# Mutating a Minibinder Against a Bacterial Nucleotidyltransferase Family Protein

The target, a bacterial nucleotidyltransferase family protein, has the sequence: MTTVAIPSWNAQGAIPPINESSPTADRSPYRVALTDLVLRFSTTAERCRILDGLLRFRAELHRLGLTRGFQWLDGSFLEHIEALENRPPRDVDVVTFVDVPPSFQPNSRDLLFFDHDWVKQHFLVDSYLVELGLPPDELVALSAYWYSLWSHRRSQLWKGYLQITLSPDEDERARAHLPLNP

The starting design is a 91-residue minibinder: MDSILDELEEEIKESVSEEAKKAFKLLIKLIKKMIKTAGSEKGRKEAEEAKKQIKKLLKEVDWSKFTDEDIAAFARGLYVVNELYPRAKRR

In silico complex, binder last:
């Protein structure tokens, strides 16, 4: 899958819904490289902690055999929230669209990774999951729902958001670029 | 959505343990209620209550009474609840 550059924040501090300065006029959700996401948003200690959480959460999904699909990312993490509201972001919103393999077999301790509040507390990820194996009409309805929810602020400002692959292929490299890598 | 509920209800029939059956029945009840009340103020309150009941369930259930298949099915039910939460809560 071809990835594109992450658009700059617009005057409202948001990712634009259409990147008109791109030769291809890219439209949200922008398919971007995980490494580019980390490089672009690792600008403060608070943001680095959120990115570390995202990478650790992805690693847990990968350990469970959940490696095929993509993630949509949204929330104040993608905005210039420090300038807009004089505060750091607190988490990142993530919908994981995943092809669940027949071998999927979590143990009882792994059930917490499917509890929204537990994941938010321990990974700083506001996590939702959608199976790619749903009937096509259900999948279309869910993707439309999430697109509708994440393509604007509560104020109705039209904005964009990002997509990254679920594949583990870039994770080691992305983590190496994270400044707080202990 | 309906397809995952069908799978959960089938798991109740296949489960050998009463502990597992009780947990699945509660999970299915919460999911159905969230679907029924979605898009209303009642739906917002039901979503918050469902979250609390799920946390209590995760802490209190004796997971040794679950087969591996039961646990995988339960995980699927949990992410259905996650998916429904913003829809049921409705902003």
């Amino acid at each position: 899958m071809t990835t594109v550059a992450i658009p700059s924040w617009n005057a409202q501090g948001a990712i634009p819904p259409i990147n008109e300065s791109s030769p291809t006029a890219d439209r949200s959700p922008y398919r971007v490289a995980l490494t580019d996401l980390v490089l672009r948003f690792s600008t403060t200690a608070e943001r680095c902690r959120i990115l570390d959480g995202l990478l650790r959460f992805r690693a847990e999904l990968h350990r469970l055999g959940l490696t095929r699909g993509f993630q949509w990312l949204d929330g104040s993490f993608l905005e210039h929230i420090e300038a807009l509201e004089n505060r750091p972001p607190r988490d990142v919103d993530v919908v994981t669209f995943v092809d669940v393999p027949p071998s999927f077999q979590p143990n009882s301790r792994d059930l917490l990774f499917f509890d929204h509040d537990w994941v938010k507390q321990h990974f700083l990820v506001d996590s939702y999951l959608v199976e790619l194996g749903l009937p096509p009409d259900e999948l279309v309805a869910l993707s439309a729902y999430w697109y509708s929810l994440w393509s604007h602020r509560r104020s109705q400002l039209w904005k964009g958001y990002l997509q990254i692959t679920l594949s583990p292929d870039e994770d080691e490299r992305a983590r190496a670029h994270l400044p707080l890598n202990p | 959505m309906d397809s995952i509920l069908d799978e959960l209800e089938e798991e109740i029939k296949e489960s050998v343990s009463e502990e597992a059956k009780k947990a699945f029945k509660l999970l299915i009840k919460l999911i159905k209620k969230m679907i029924k009340t979605a898009g209303s103020e009642k739906g917002r309150k039901e979503a918050e209550e469902a979250k609390k009941q799920i946390k209590k369930l995760l802490k209190e259930v004796d997971w040794s009474k679950f087969t591996d298949e039961d646990i995988a099915a339960f995980a699927r039910g949990l992410y259905v609840v996650n998916e429904l939460y913003p829809r049921a809560k409705r902003r």

The site combines a hydrophobic patch (target F104, L111 and F114), a strand running from Y128 to E131, and a helix bearing L142, Y145 and W146. Acidic D115, D117 and E138 flank these surfaces. The binder lays helix 4 across the site, supported by helices 1 and 3.

All structures and outcomes here are inferred by computation, not measured. Each trial mutates the template, meaning the best design so far.

## 1. D68P

Our calculations indicate that D68P favors complex formation, and it enters the template. Binder position 68, at the start of helix 4, loses a backbone hydrogen bond to target Q105 but still rests against that residue. The contacts do not explain the gain, although proline often suits the first turn of a helix.

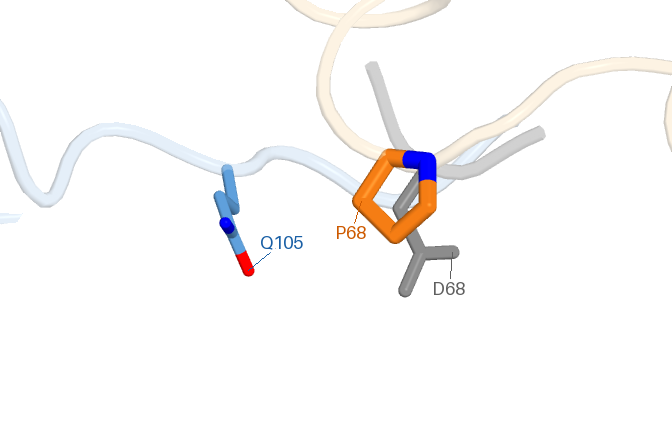
D68P beside target Q105, with the old side chain gray, the new one orange and target residues blue. Here and below, any dashes link polar atoms that lie close in one sampled model; the description keeps to bonds found in a majority of the models.

## 2. I4E and A72P

Versus the template, I4E with A72P is predicted to bind far worse, and is discarded. In the template, binder I4 meets target L134, and A72 lies against target F104 and P106. The variant cannot be placed reliably. A charge beside leucine or a proline deeper within helix 4 could be responsible.

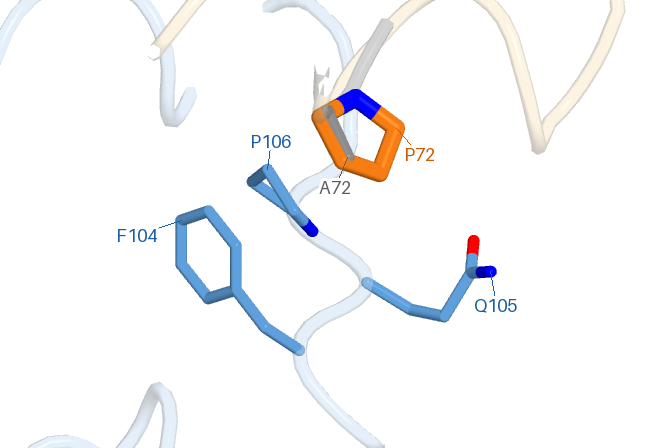
A72P with target F104, Q105 and P106.

## 3. L78Q and N82K

One would expect the L78Q and N82K variant to bind much more weakly, so the template stands. Binder L78 covers target L111 and F114, while N82, a turn further along helix 4, hydrogen-bonds to the F114 backbone and touches H116. No dependable complex emerges, and this trial cannot separate the two mutations.

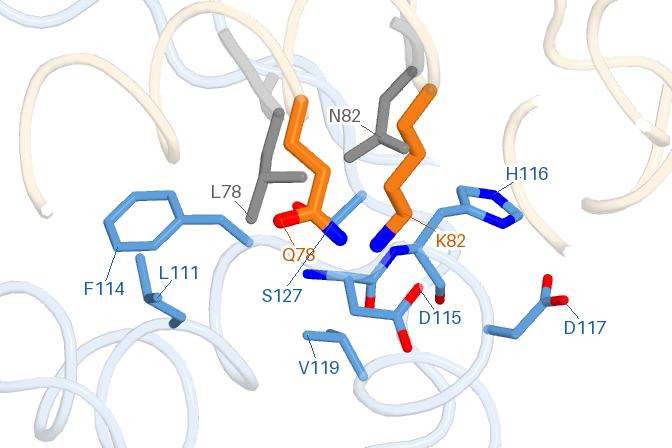
N82K and L78Q, laid onto the earlier design's pose, with target L111, F114, D115, H116 and D117.

## 4. R87M

Consider R87M, which leaves predicted binding about the same and is not retained. Near the end of helix 4, either side chain leans on target Y145, and the methionine's backbone also hydrogen-bonds to it. The arginine's charge therefore seems dispensable.

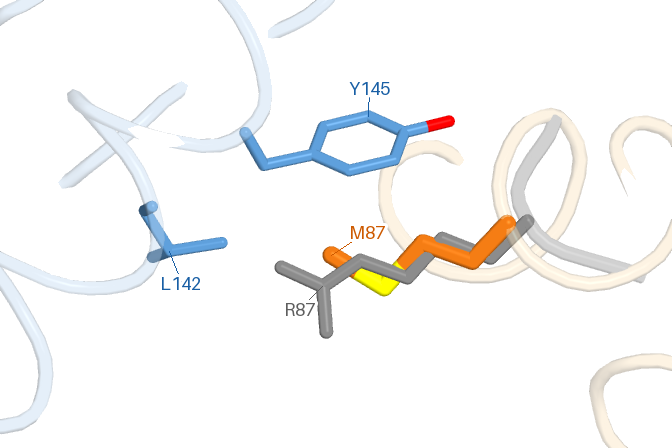
R87M with target L142 and Y145.

## 5. N82I and P86E

On this prediction, N82I with P86E would make binding much weaker, and neither is kept. The model finds no trustworthy arrangement. Isoleucine cannot reproduce the side-chain hydrogen bond from binder N82 to the target F114 backbone, and glutamate brings a charge where P86 meets target Y128. Either could be costly.

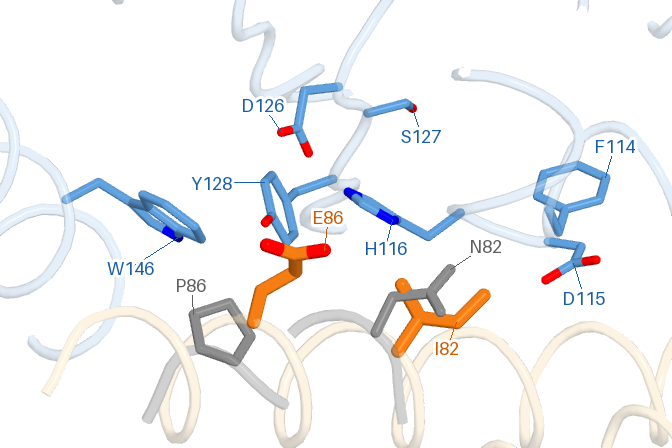
N82I and P86E, laid onto the earlier design's pose, with target F114, H116, Y128 and W146.

## 6. Y79R

The calculations indicate that Y79R disfavors complex formation, leaving the template unchanged. Binder Y79, midway along helix 4, lies against target F114, L129 and E131 and hydrogen-bonds to E131. Arginine keeps these neighbors, forms a salt bridge with E131 and reaches V100 and F104, while binder S3 and A72 lose contacts. This largely hydrophobic surface probably prefers a ring to a flexible, charged chain.

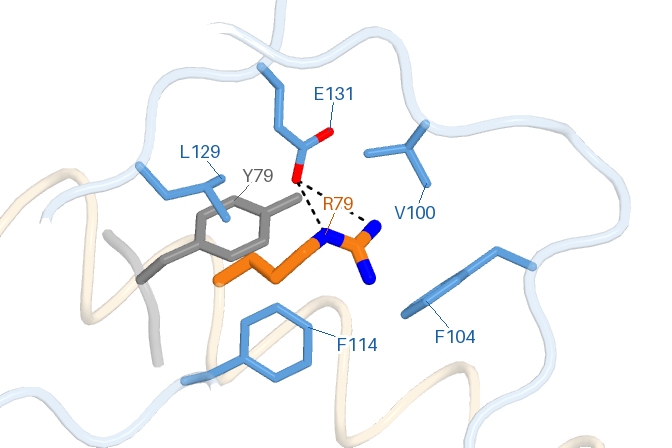
Y79R with target V100, F104, F114, L129 and E131.

## 7. E83N

Relative to the template, E83N is predicted to bind better, and it is adopted. The binder's glutamate rests against target L142, whereas the shorter asparagine hydrogen-bonds to the backbone of target L129. A neutral amide plausibly satisfies the strand edge while removing a charge from hydrophobic surroundings.

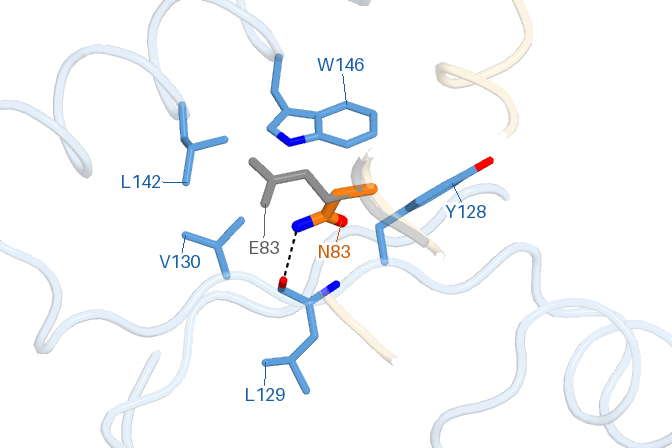
E83N with target Y128, L129, V130, L142 and W146.

## 8. L78Q and R87M

The L78Q and R87M variant should, by prediction, bind more tightly, and both mutations join the template. Binder Q78 stays against target F114 and hydrogen-bonds to the L111 backbone. M87 behaves as before at target Y145, and binder L58 gains contact with target D115.

Because R87M alone was neutral on an earlier template, glutamine is the likelier contributor. Its acceptance here also points to N82K as the liability in trial 3.

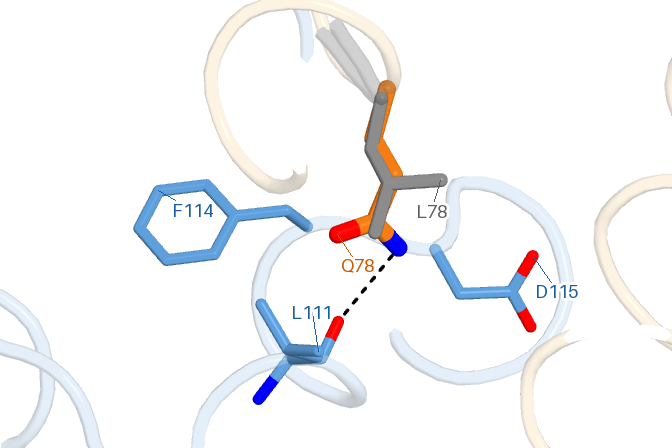
L78Q with target L111, F114 and D115.

## 9. P68Q and N82Y

Take next P68Q with N82Y, a pair that hurts predicted binding and is set aside. Binder Q68 adds hydrogen bonds to the backbone of target Q105 and P106. Y82 engages target D115 and H116 but abandons the bond to the F114 backbone. The new bonds apparently fail to compensate for losing the proline, the asparagine, or both.

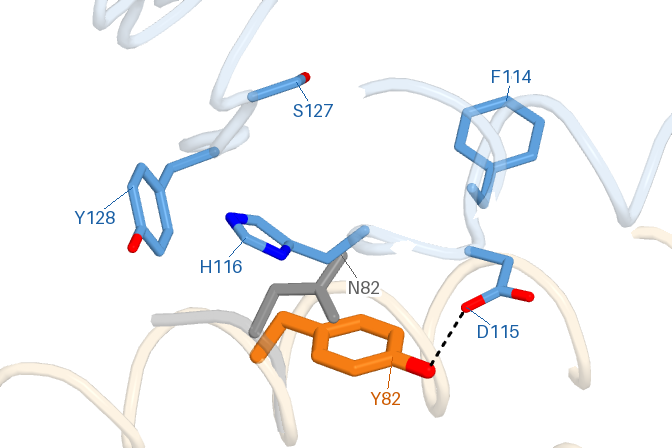
N82Y with target F114, D115, H116, S127 and Y128.

## 10. L58A and A75Q

According to the prediction, L58A with A75Q would weaken binding greatly, and the template is retained. Binder L58, on helix 3, touches target L111 and D115, while A75 nestles against F104 and F114. The variant yields no credible binding geometry. Shortening the leucine may leave a gap, and glutamine may crowd the two rings.

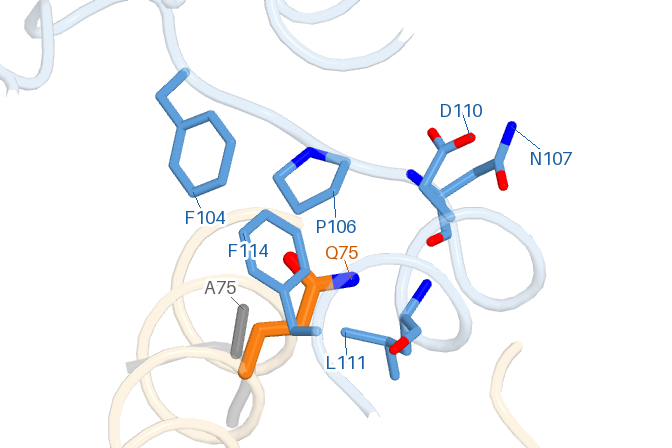
A75Q, laid onto the earlier design's pose, with target F104, P106, L111 and F114.

## 11. S3R and K55H

Our calculations find S3R with K55H roughly neutral toward complex formation, so neither advances. On helix 1, binder R3 keeps the serine's contact with target P135 but loses its hydrogen bonding to E138. On helix 3, where K55 only grazes the target, histidine hydrogen-bonds to D115 and touches W118. Binder I4 and A72 lose contacts, and E48 approaches the like-charged target D117. Gains and losses may cancel.

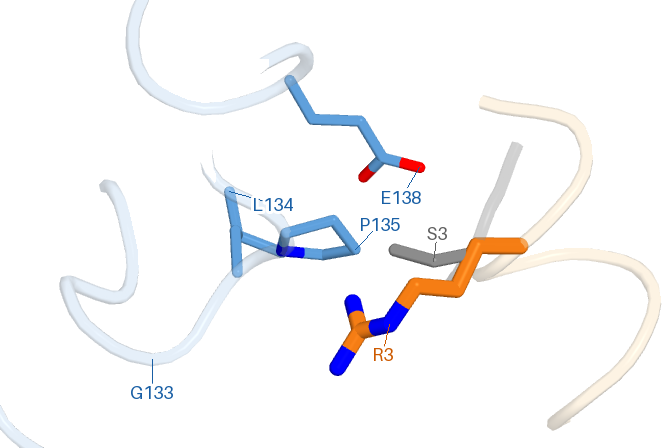
S3R with target G133, L134, P135 and E138.

## 12. R76H

Against the template, R76H is modelled to bind worse, and is dropped. Binder R76 extends from helix 4 to form a salt bridge with target E131. Histidine, shorter and mostly uncharged, scarcely reaches that residue, so the lost charge pair is the likely cause.

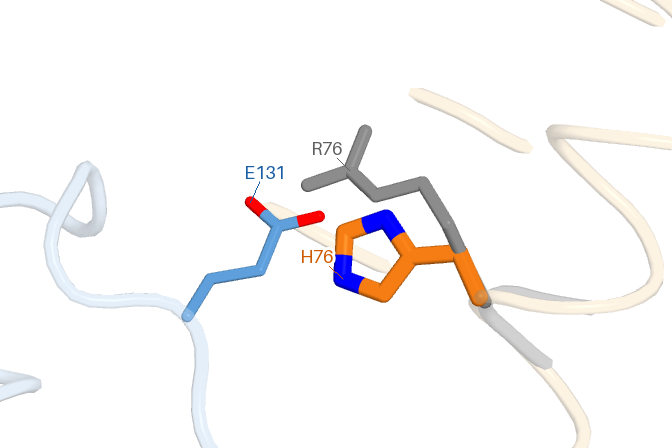
R76H with target E131.

## 13. K55R and R90S

One would expect the K55R and R90S variant to bind about as tightly as the template, which stays in place. Binder R55 gains a salt bridge with target D115 and contact with W118, while serine in the C-terminal loop nearly relinquishes R90's contact with target L149. These peripheral changes either offset each other or matter little.

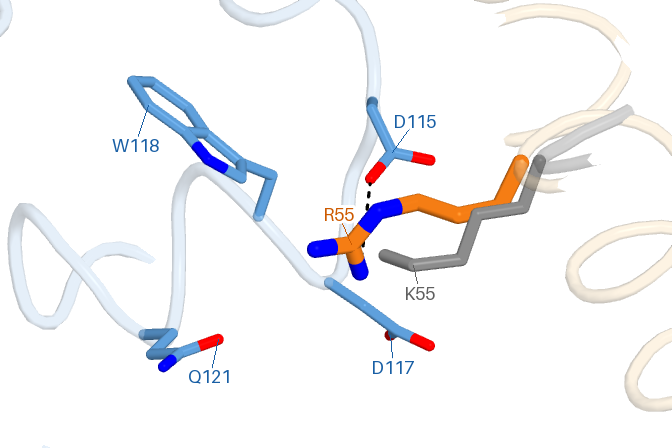
K55R with target D115, D117, W118 and Q121.

## 14. Y79R

Consider Y79R again, on the present template: it greatly harms predicted binding and is rejected. Arginine again replaces the hydrogen bond to target E131 with a salt bridge, staying against F114 and L129. Binder P86 gains contact with target Y145, but S3 and P68 lose contacts at P135, E138 and Q105. The repeated loss suggests that a charge pair cannot replace the ring.

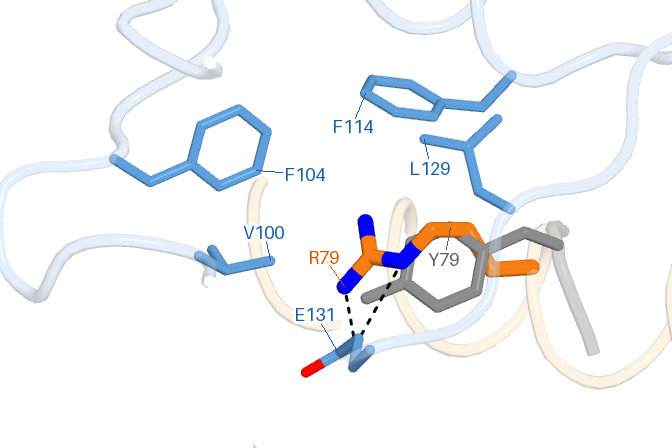
Y79R with target V100, F104, F114, L129 and E131.

## 15. Y79F and P86H

On this prediction, Y79F with P86H would make binding stronger, and both are carried forward. Binder F79 preserves the tyrosine's packing without its hydrogen bond to target E131, implying that the ring matters more than the hydroxyl. H86 retains the proline's contacts with target Y128 and W146, and also touches and hydrogen-bonds to Y145.

Binder Q78 gains a bond to the target F114 backbone, while I4, A72 and M87 each give up an interaction. Neither mutation is tested alone, so the credit remains shared.

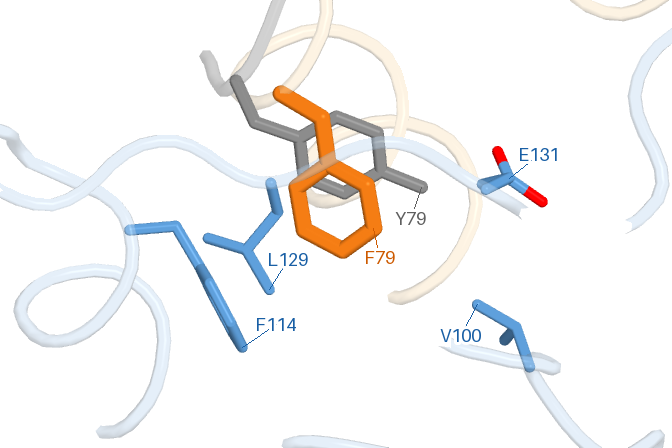
Y79F with target V100, F114, L129 and E131.

## 16. Q78V and N82K

The calculations indicate that Q78V with N82K strongly disfavors complex formation, and the template stands. Valine loses binder Q78's hydrogen bonds to the target L111 and F114 backbone and hardly touches F114. K82 still bonds to that backbone and adds target S127, but shifts from Y128 to H116. Binder I71, F74 and N83 also lose contacts, suggesting that helix 4 sits less snugly.

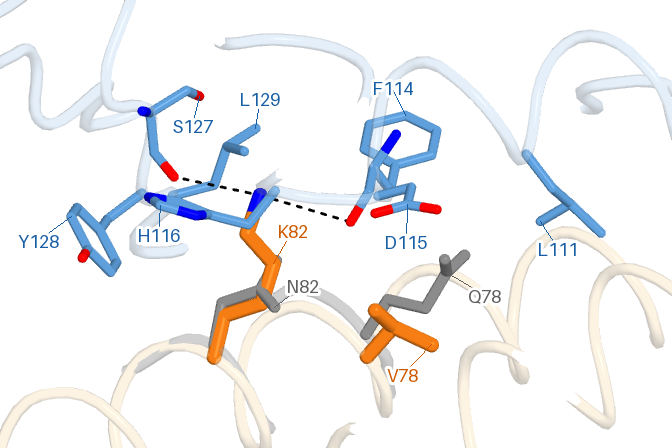
N82K and Q78V with target L111, F114, H116, S127 and Y128.

## The final design and what the target favors

The best design, from trial 15, carries D68P, L78Q, Y79F, E83N, P86H and R87M, and is predicted to bind far better than the start.

Its sequence is: MDSILDELEEEIKESVSEEAKKAFKLLIKLIKKMIKTAGSEKGRKEAEEAKKQIKKLLKEVDWSKFTPEDIAAFARGQFVVNNLYHMAKRR

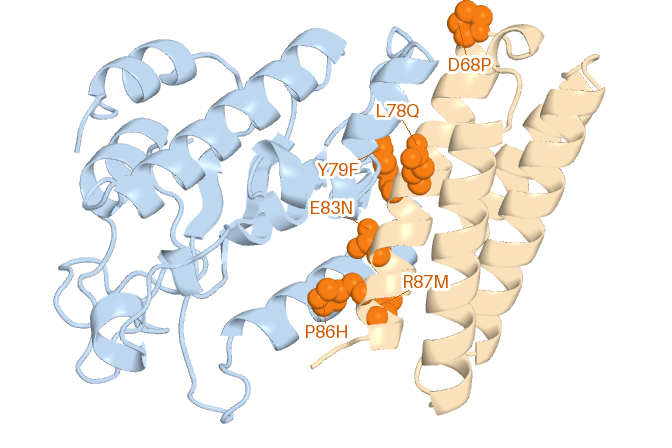
The final complex, with the target pale blue, the binder pale orange and side chains that differ from the start as orange spheres.

The predictions favor an interface carried by binder helix 4. Proline suits position 68, and I71, A72, F74 and A75 cover the target's hydrophobic patch, with L58 and W63 alongside. Position 79 favors an aromatic ring against target F114 and L129, and position 76 a long cation that reaches E131. Neutral amides at 78, 82 and 83 bond to the target's backbone, and histidine at 86 fits among Y128, Y145 and W146. Positions 3, 55, 87 and 90 appear more permissive.

The clearest mutations to avoid are arginine at 79 and histidine at 76. Every replacement of N82 also accompanies weaker predicted binding, though always with a second mutation. The same caveat applies to proline at 72, glutamine at 75, valine at 78, alanine at 58, and glutamate at 4 or 86. Overall, the predictions favor close hydrophobic packing and neutral backbone hydrogen bonds at the center of the site, with charge pairs kept to its edge.